Mutations in a nanobody modelled against bacterial PhoU

The surface that the nanobody covered on PhoU, an accessory protein of the bacterial phosphate-specific transport system, was mostly helical, with a short adjoining loop. It mixed exposed arginines with hydrophobic side chains. Nothing here was measured: the structures were computed, and every statement about binding was a prediction drawn from the modelled interface.

Target sequence: MLTEKMAELKHRLIEYATLVEGMINKSIKGLLEKDENLLEDVIEREEPKANNYDREIDETCTALIAQFEPMAKDLRTVVTILKMNKDLERMADHAVNISESSLFLIARPLVKPLDDVRSMAKTASMMLKDSIDAFVHENVALARDVCNRDDFVDTVGEKILDDMAGFIREKRDGVRRSLHVMRIAHNLERVADISTNICEEVIYIVEGKDIKHHKDEEREAEHGPAI

Starting nanobody: QVQLVESGGGLVQSGDSLRLSCTASGRIFGAELMGWYRQAPGKRRELVADIYEDDATDYADSVKGRFTISRDNTKDTVYLQMNSLKPEDTAVYYCNAITMRSMGDYWGKGTQVTVSS

Modelled complex:
Amino acid sequence: MLTEKMAELKHRLIEYATLVEGMINKSIKGLLEKDENLLEDVIEREEPKANNYDREIDETCTALIAQFEPMAKDLRTVVTILKMNKDLERMADHAVNISESSLFLIARPLVKPLDDVRSMAKTASMMLKDSIDAFVHENVALARDVCNRDDFVDTVGEKILDDMAGFIREKRDGVRRSLHVMRIAHNLERVADISTNICEEVIYIVEGKDIKHHKDEEREAEHGPAI
Amino acid sequence: QVQLVESGGGLVQSGDSLRLSCTASGRIFGAELMGWYRQAPGKRRELVADIYEDDATDYADSVKGRFTISRDNTKDTVYLQMNSLKPEDTAVYYCNAITMRSMGDYWGKGTQVTVSS
Repeated sequence: MLTEKMAELKHRLIEYATLVEGMINKSIKGLLEKDENLLEDVIEREEPKANNYDREIDETCTALIAQFEPMAKDLRTVVTILKMNKDLERMADHAVNISESSLFLIARPLVKPLDDVRSMAKTASMMLKDSIDAFVHENVALARDVCNRDDFVDTVGEKILDDMAGFIREKRDGVRRSLHVMRIAHNLERVADISTNICEEVIYIVEGKDIKHHKDEEREAEHGPAI
Repeated sequence: QVQLVESGGGLVQSGDSLRLSCTASGRIFGAELMGWYRQAPGKRRELVADIYEDDATDYADSVKGRFTISRDNTKDTVYLQMNSLKPEDTAVYYCNAITMRSMGDYWGKGTQVTVSS
């Protein structure tokens, strides 16, 4: 009974992860291809679906803990699913934020070519995909590789923020557009950070060790619940 | 956590003045840009006025000389003084704030302004 319910719950979690990965990919594709329909789909259709997954998984986990009082390994599995569920909800929020800022930007001339945003988004999207794969297959080698890619995203993100801040300082004409580019970069950096959190949990579960070199603990405290 | 609440809309006659207020519920620290947008029936939402962190302002051509944006940082409130109102100014007016620290993009629910002939 408990084993069957945990298997069903893990399957629901993977469905949620697939939806969220799609949302991130659409938010990026919509920006780069100026596709308003993809961006609106993330905001209007896919976000409500994500909210439903988040609620259902959270309620099921809570009910399982209350009903079965699982011990040791089983409790850790349910807690891991709860952590992953919260990470996916944050990813979905970031996809919506990227889509909103992209809708603003695609209707207007670019302040600067999006080469750095494209590079950052490619890496963040691949980190997300690989973090889900590492979780599903308990692949520690892949999880470690994902964690190593975070420094590139942080570096490119900082460059984008510096470039846009410099542009705002020099000219008023593109301030709103520059702020939206900065917002996209910030949310992409958050996607990468969450991907490393997922991978750290994979490593912890498989090897029984915490990853101490992750930088996003300070950022998570600053981020707080948005909305 | 953060919500923008507009007030001051209503029905007025051409030539009248109206003052809109936008107050943040919960503080918006680090708002680099606050502004007002409007959306008339059947039209796209358009920028009306911006106010920057250094109190510089910018206005849509259609409202220059008639509208004034200002703020009171002690109350976390942004104002839009609308003078010499025209029927063309009829729209739902929305407050917007963008913050760099949290990278937030915040919108109010809007307040209706209707200007009759």

Residues were numbered sequentially along each chain, without an antibody numbering scheme. In the starting model, the nanobody's Leu33, Tyr37, Leu47, Asp50 and Asn96 surrounded target Arg176. CDR2 lay against target Arg172 and Val175, while CDR3 ran along target Leu179, Met182, Arg183 and His186. All mutations were in the nanobody, and each candidate was compared with the parent sequence, meaning the best design up to that point.

The first candidate combined Met103Thr and Asp105Tyr in CDR3. Met103 had packed against target Met182, Arg183 and His186, with a backbone hydrogen bond to Arg183, and Asp105 had rested on that same arginine. The pair was predicted to destabilize the complex, and no reliable binding pose emerged. A short threonine may have underfilled the methionine's site, or the tyrosine may have been too bulky.

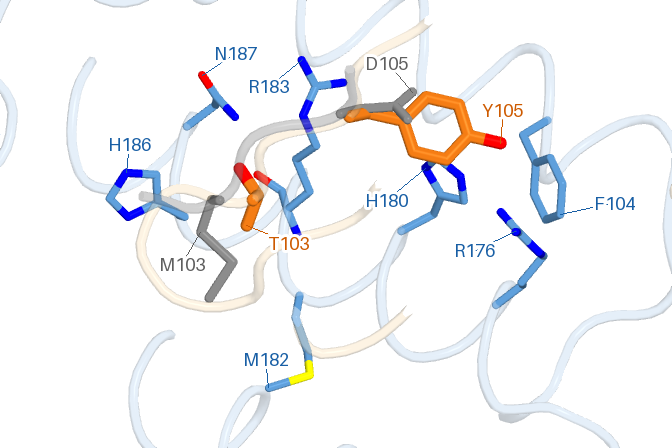
Met103Thr and Asp105Tyr overlaid on the parent pose near target Met182, Arg183 and His186, with old side chains in gray, new ones in orange and target residues in blue. Throughout, dashed lines are the polar contacts of just the one model drawn; only those that persist from model to model count as bonds in the text.

Asp50Ile in CDR2 was paired with Ile98Ala in CDR3. Asp50 had formed a salt bridge with target Arg176, and Ile98 had packed on target Leu179. Destabilization was predicted, and the nanobody could not be placed with confidence. Losing either the charge pair or the hydrophobic contact could have been responsible.

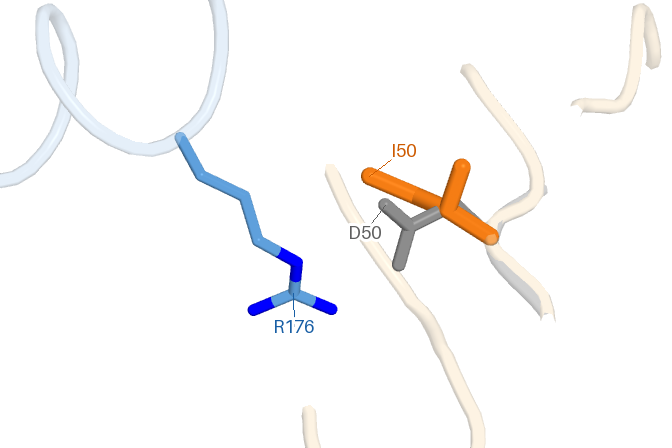
Asp50Ile overlaid on the parent pose beside target Arg176.

Asp105Asn exchanged the carboxylate lying against target Arg183 for an amide of similar size. This mutation was predicted to stabilize the complex and entered the parent sequence. Asn105 packed on Arg183 as before, so the contacts did not explain the gain. Possibly, removing the charge eased repulsion from nearby target Glu100 at little cost, since the aspartate had made no salt bridge.

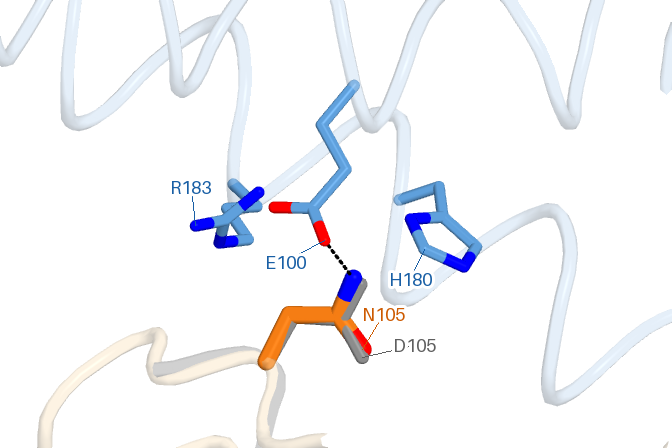
Asp105Asn with target Glu100, His180 and Arg183.

Asn96Thr altered a CDR3 residue that had hydrogen-bonded to target Arg176. The prediction was a strongly destabilized complex, with no dependable pose. Threonine can also accept a hydrogen bond, but it is shorter and branches close to the backbone, so it probably could not reach the arginine as the amide had.

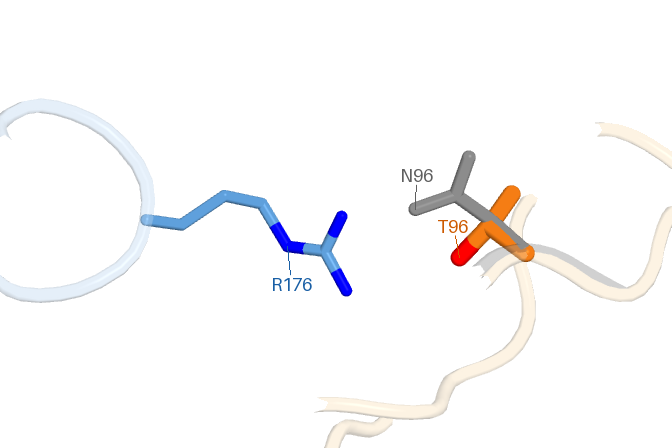
Asn96Thr overlaid on the parent pose beside target Arg176.

Asp50Tyr and Asn105His placed rings at the salt bridge to target Arg176 and at the contact with target Arg183, respectively. Together they were predicted to destabilize the complex severely, leaving its arrangement uncertain. The tyrosine removed the arginine's countercharge and both mutations added bulk, but their effects could not be separated.

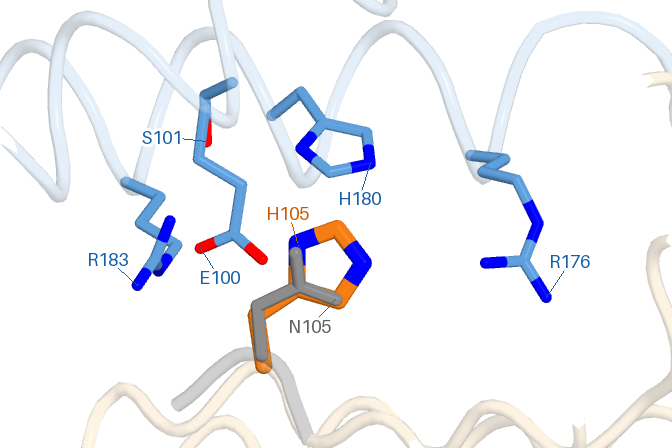
Asn105His overlaid on the parent pose near target Glu100, His180 and Arg183.

The next candidate carried Ala56Arg in CDR2 and Met103Leu in CDR3. Ala56 had only grazed target Arg172, whereas Met103 had lain against target Met182, Arg183 and His186. The combination was predicted to stabilize the complex and became the parent sequence. Leu103 kept the methionine's contacts, including the backbone hydrogen bond, and Arg56 packed on target Lys171 and hydrogen-bonded to the backbone of target Ile168. Nanobody Tyr52 traded target Arg172 for Ile168, Asp50 gained packing on target Arg176, and Asp54 lost its salt bridge to Arg172. The arginine's long reach may have anchored CDR2, although the less flexible leucine could also have contributed.

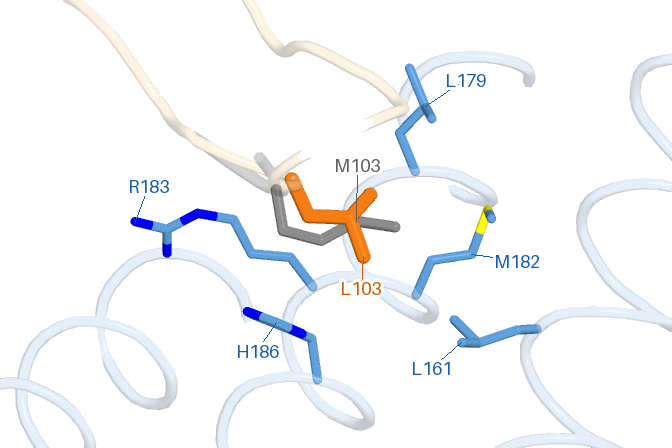
Met103Leu among target Leu161, Leu179, Met182, Arg183 and His186.

Tyr52Leu replaced the CDR2 ring that had packed on target Ile168 and Val175. A large destabilization was predicted. Leu52 touched target Val175 and Arg176 but not Ile168. Although nanobody Glu32 gained contact with target Leu179, Tyr37 lost its hydrogen bond and packing with Arg176, and Leu47 left target Phe104. Hydrophobicity alone therefore seemed insufficient, and the ring's length and shape may have kept the framework seated.

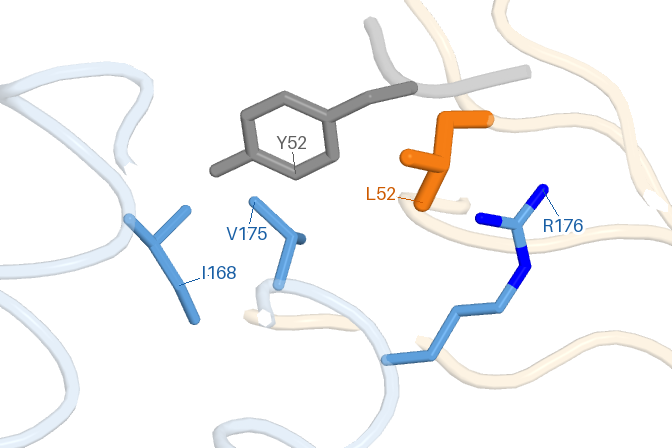
Tyr52Leu with target Ile168, Val175 and Arg176.

Asn105Phe changed the small polar residue resting on target Arg183. It was predicted to destabilize the complex markedly. Phe105 touched target Leu179 and His180 as well as Arg183, and new contacts joined nanobody Asp54 to target Lys171 and Ile98 to target Arg176. However, Ile98 left His180, and both Tyr52 and Arg56 lost their links to target Ile168. The ring apparently gained local contact by shifting the rest of the nanobody.

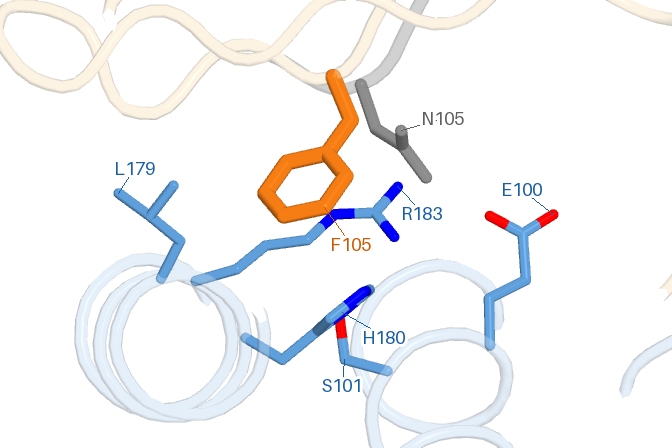
Asn105Phe with target Glu100, Leu179, His180 and Arg183.

Asn96Val and Leu103Ile altered the hydrogen-bond partner of target Arg176 and the residue packed against target Met182, Arg183 and His186. The complex was predicted to be much less stable, and no trustworthy pose was found. Valine has no side-chain acceptor, which fitted the earlier threonine result, but isoleucine's different branching may also have mattered.

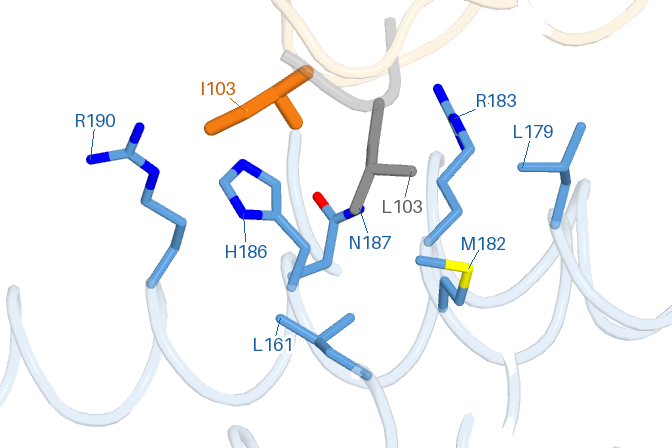
Leu103Ile overlaid on the parent pose near target Met182, Arg183 and His186.

Tyr52Asp was combined with Ile98Met. The tyrosine had covered target Ile168 and Val175, and the isoleucine target Leu179 and His180. These mutations were predicted to destabilize the complex. Met98 retained both partners, whereas Asp52 made no lasting target contact. Nanobody Arg56 moved its hydrogen bond from the backbone of Ile168 to that of target Lys171, Asp54 formed a salt bridge with that lysine, and Leu47 lost target Phe104. The uncovered hydrophobic patch was the likelier cause, although neither mutation was tested alone.

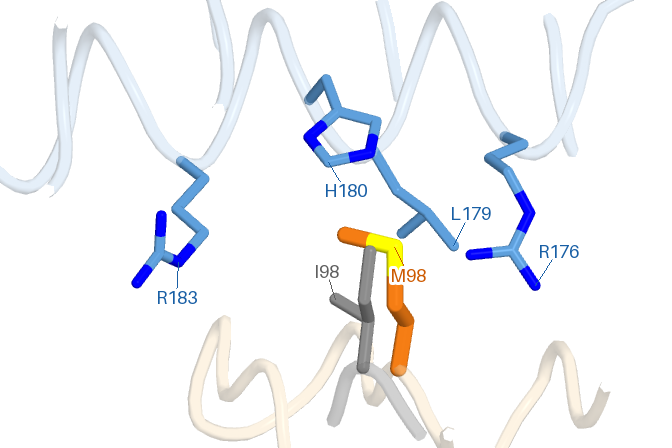
Ile98Met with target Arg176, Leu179, His180 and Arg183.

Ser102Arg lengthened a CDR3 residue that had only brushed target His186. The outcome was a predicted destabilization. Arg102 made the same marginal contact, so the interface offered no clear explanation. Extra positive charge near an arginine-rich surface was one possibility.

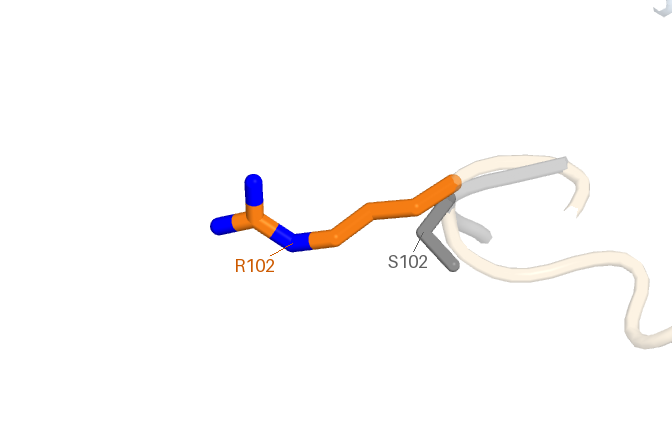
Ser102Arg, with no target residue close enough to be drawn.

Asp50Glu and Asn105Tyr enlarged the residues that had met target Arg176 and Arg183, respectively. Substantial destabilization of the complex was predicted. Glu50 kept the salt bridge but not the packing, and Tyr105 touched target Glu100, His180 and Arg183. Nanobody Tyr52 and Arg56 lost target Ile168, and Arg56 also left target Lys171. The resemblance to Asn105Phe suggested that a ring here disturbed CDR2, though the longer acid may have shared the blame.

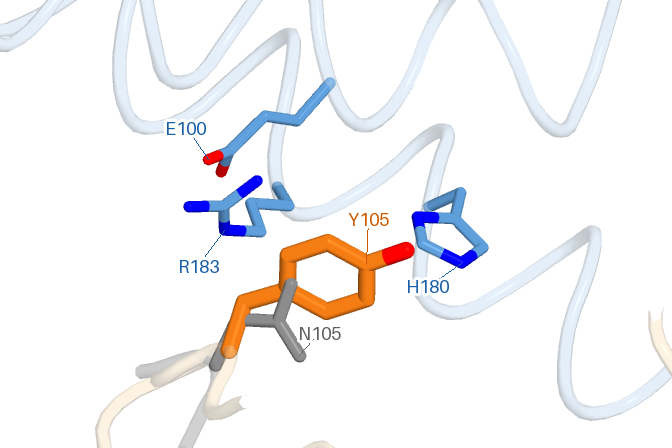
Asn105Tyr with target Glu100, His180 and Arg183.

Glu32Leu changed a CDR1 residue with no persistent target contact, and the accompanying Tyr52Glu replaced the ring on target Ile168 and Val175. This candidate was predicted to destabilize the complex greatly and gave no convincing pose. A carboxylate was presumably a poor partner for those nonpolar side chains, while the effect of Leu32 remained unknown.

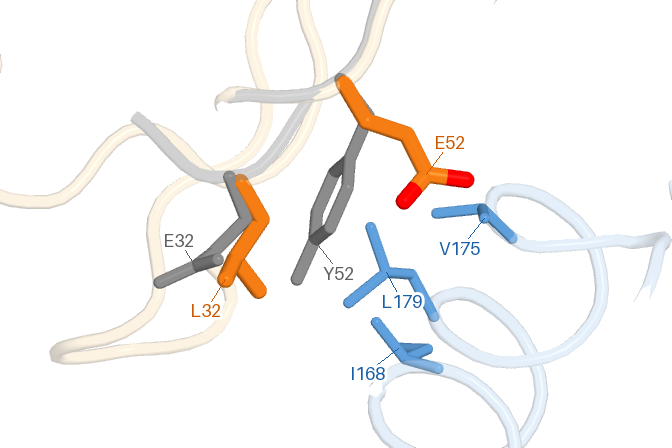
Tyr52Glu and Glu32Leu overlaid on the parent pose near target Ile168, Val175 and Leu179.

Tyr52Ala and Asn96Leu removed the ring covering target Ile168 and Val175 and the amide bonded to target Arg176. Predicted stability fell sharply, and the binding geometry was unresolved. Either loss might have sufficed, because single mutations at both positions had already been costly.

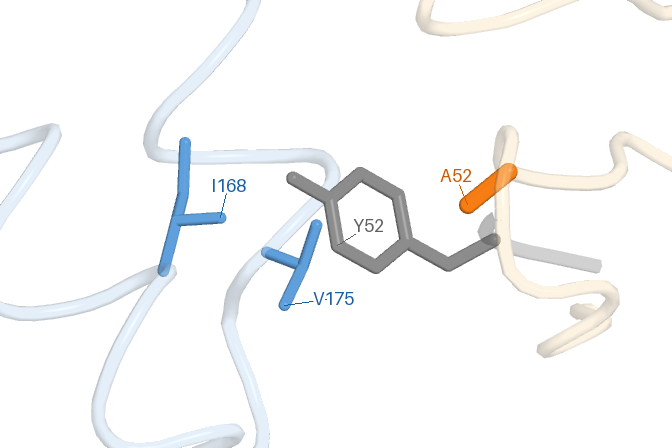
Tyr52Ala with target Ile168 and Val175.

Asp50Pro and Asp54Glu both lay in CDR2, where Asp50 had been paired with target Arg176 and Asp54 had scarcely reached target Lys171. They were predicted to destabilize the complex heavily, and the model settled on no credible pose. Proline removed the charge and may have distorted the strand, making it a more plausible cause than the conservative change at position 54.

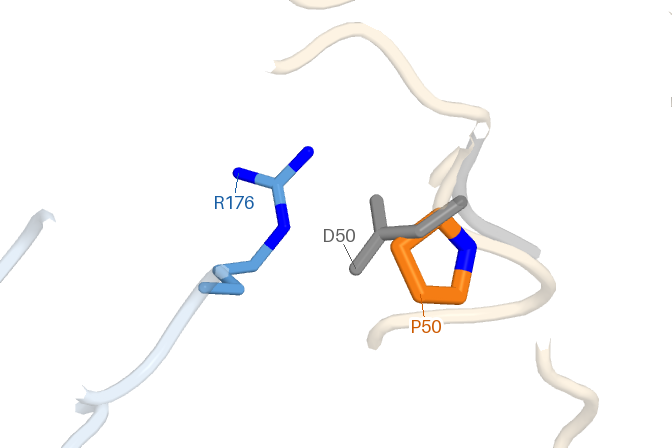
Asp50Pro overlaid on the parent pose beside target Arg176.

Thr57Ile and Asp58Ala changed neighbouring CDR2 residues, neither of which had held a stable contact with the target. The pair was predicted to stabilize the complex and was adopted into the parent sequence. The new side chains also stayed clear of the target, but the adjacent Arg56 gained a hydrogen bond to the backbone of target Arg172 and packing on target Val175. The benefit was probably indirect, through the positioning of Arg56, and could not be assigned to either mutation.

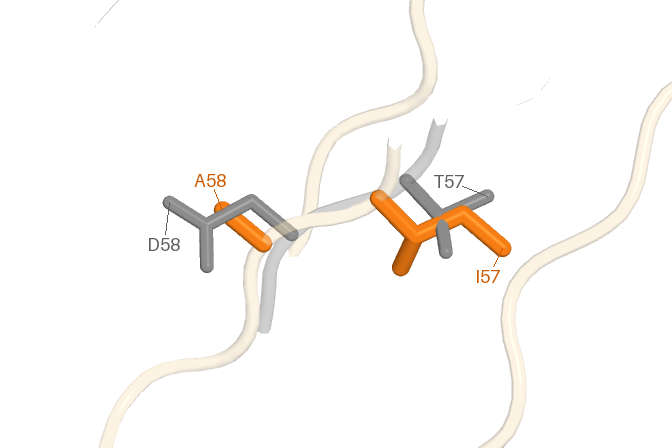
Thr57Ile and Asp58Ala, with no target residue close enough to be drawn.

This last candidate was the best overall, carrying Ala56Arg, Thr57Ile, Asp58Ala, Met103Leu and Asp105Asn. Its interface was modelled with confidence, and its complex was predicted to be far more stable than the starting one.

Final nanobody: QVQLVESGGGLVQSGDSLRLSCTASGRIFGAELMGWYRQAPGKRRELVADIYEDDRIAYADSVKGRFTISRDNTKDTVYLQMNSLKPEDTAVYYCNAITMRSLGNYWGKGTQVTVSS

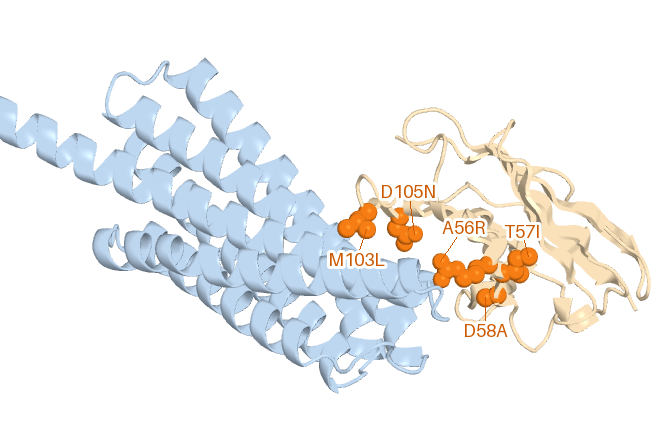
The whole final complex, with the target in pale blue, the nanobody in pale orange and side chains that differ from the start as orange spheres.

Overall, the predictions favored enclosing target Arg176 with a short acid at nanobody position 50 and an amide at 96, supported by Leu33, Tyr37 and Leu47. Target Ile168 and Val175 were best covered by tyrosine at 52, with arginine at 56 reaching the backbone of Ile168 and the adjoining loop. Along the helix, the favored design placed hydrophobic Ile98 and Met100 on target Leu179, leucine at 103 against target Met182, Arg183 and His186, and a small neutral amide at 105. Its framework also met target Phe104 and formed salt bridges from Arg44 to target Glu36 and Glu40, although these nanobody positions were never varied.

The clearest changes to avoid, each predicted to be unfavorable on its own, were Asn96Thr, Tyr52Leu, Asn105Phe and, less severely, Ser102Arg. Every candidate that replaced Asp50 or Asn96, removed Tyr52 or put a ring at 105 fared worse in the predictions, though the evidence for Asp50 came only from paired mutations.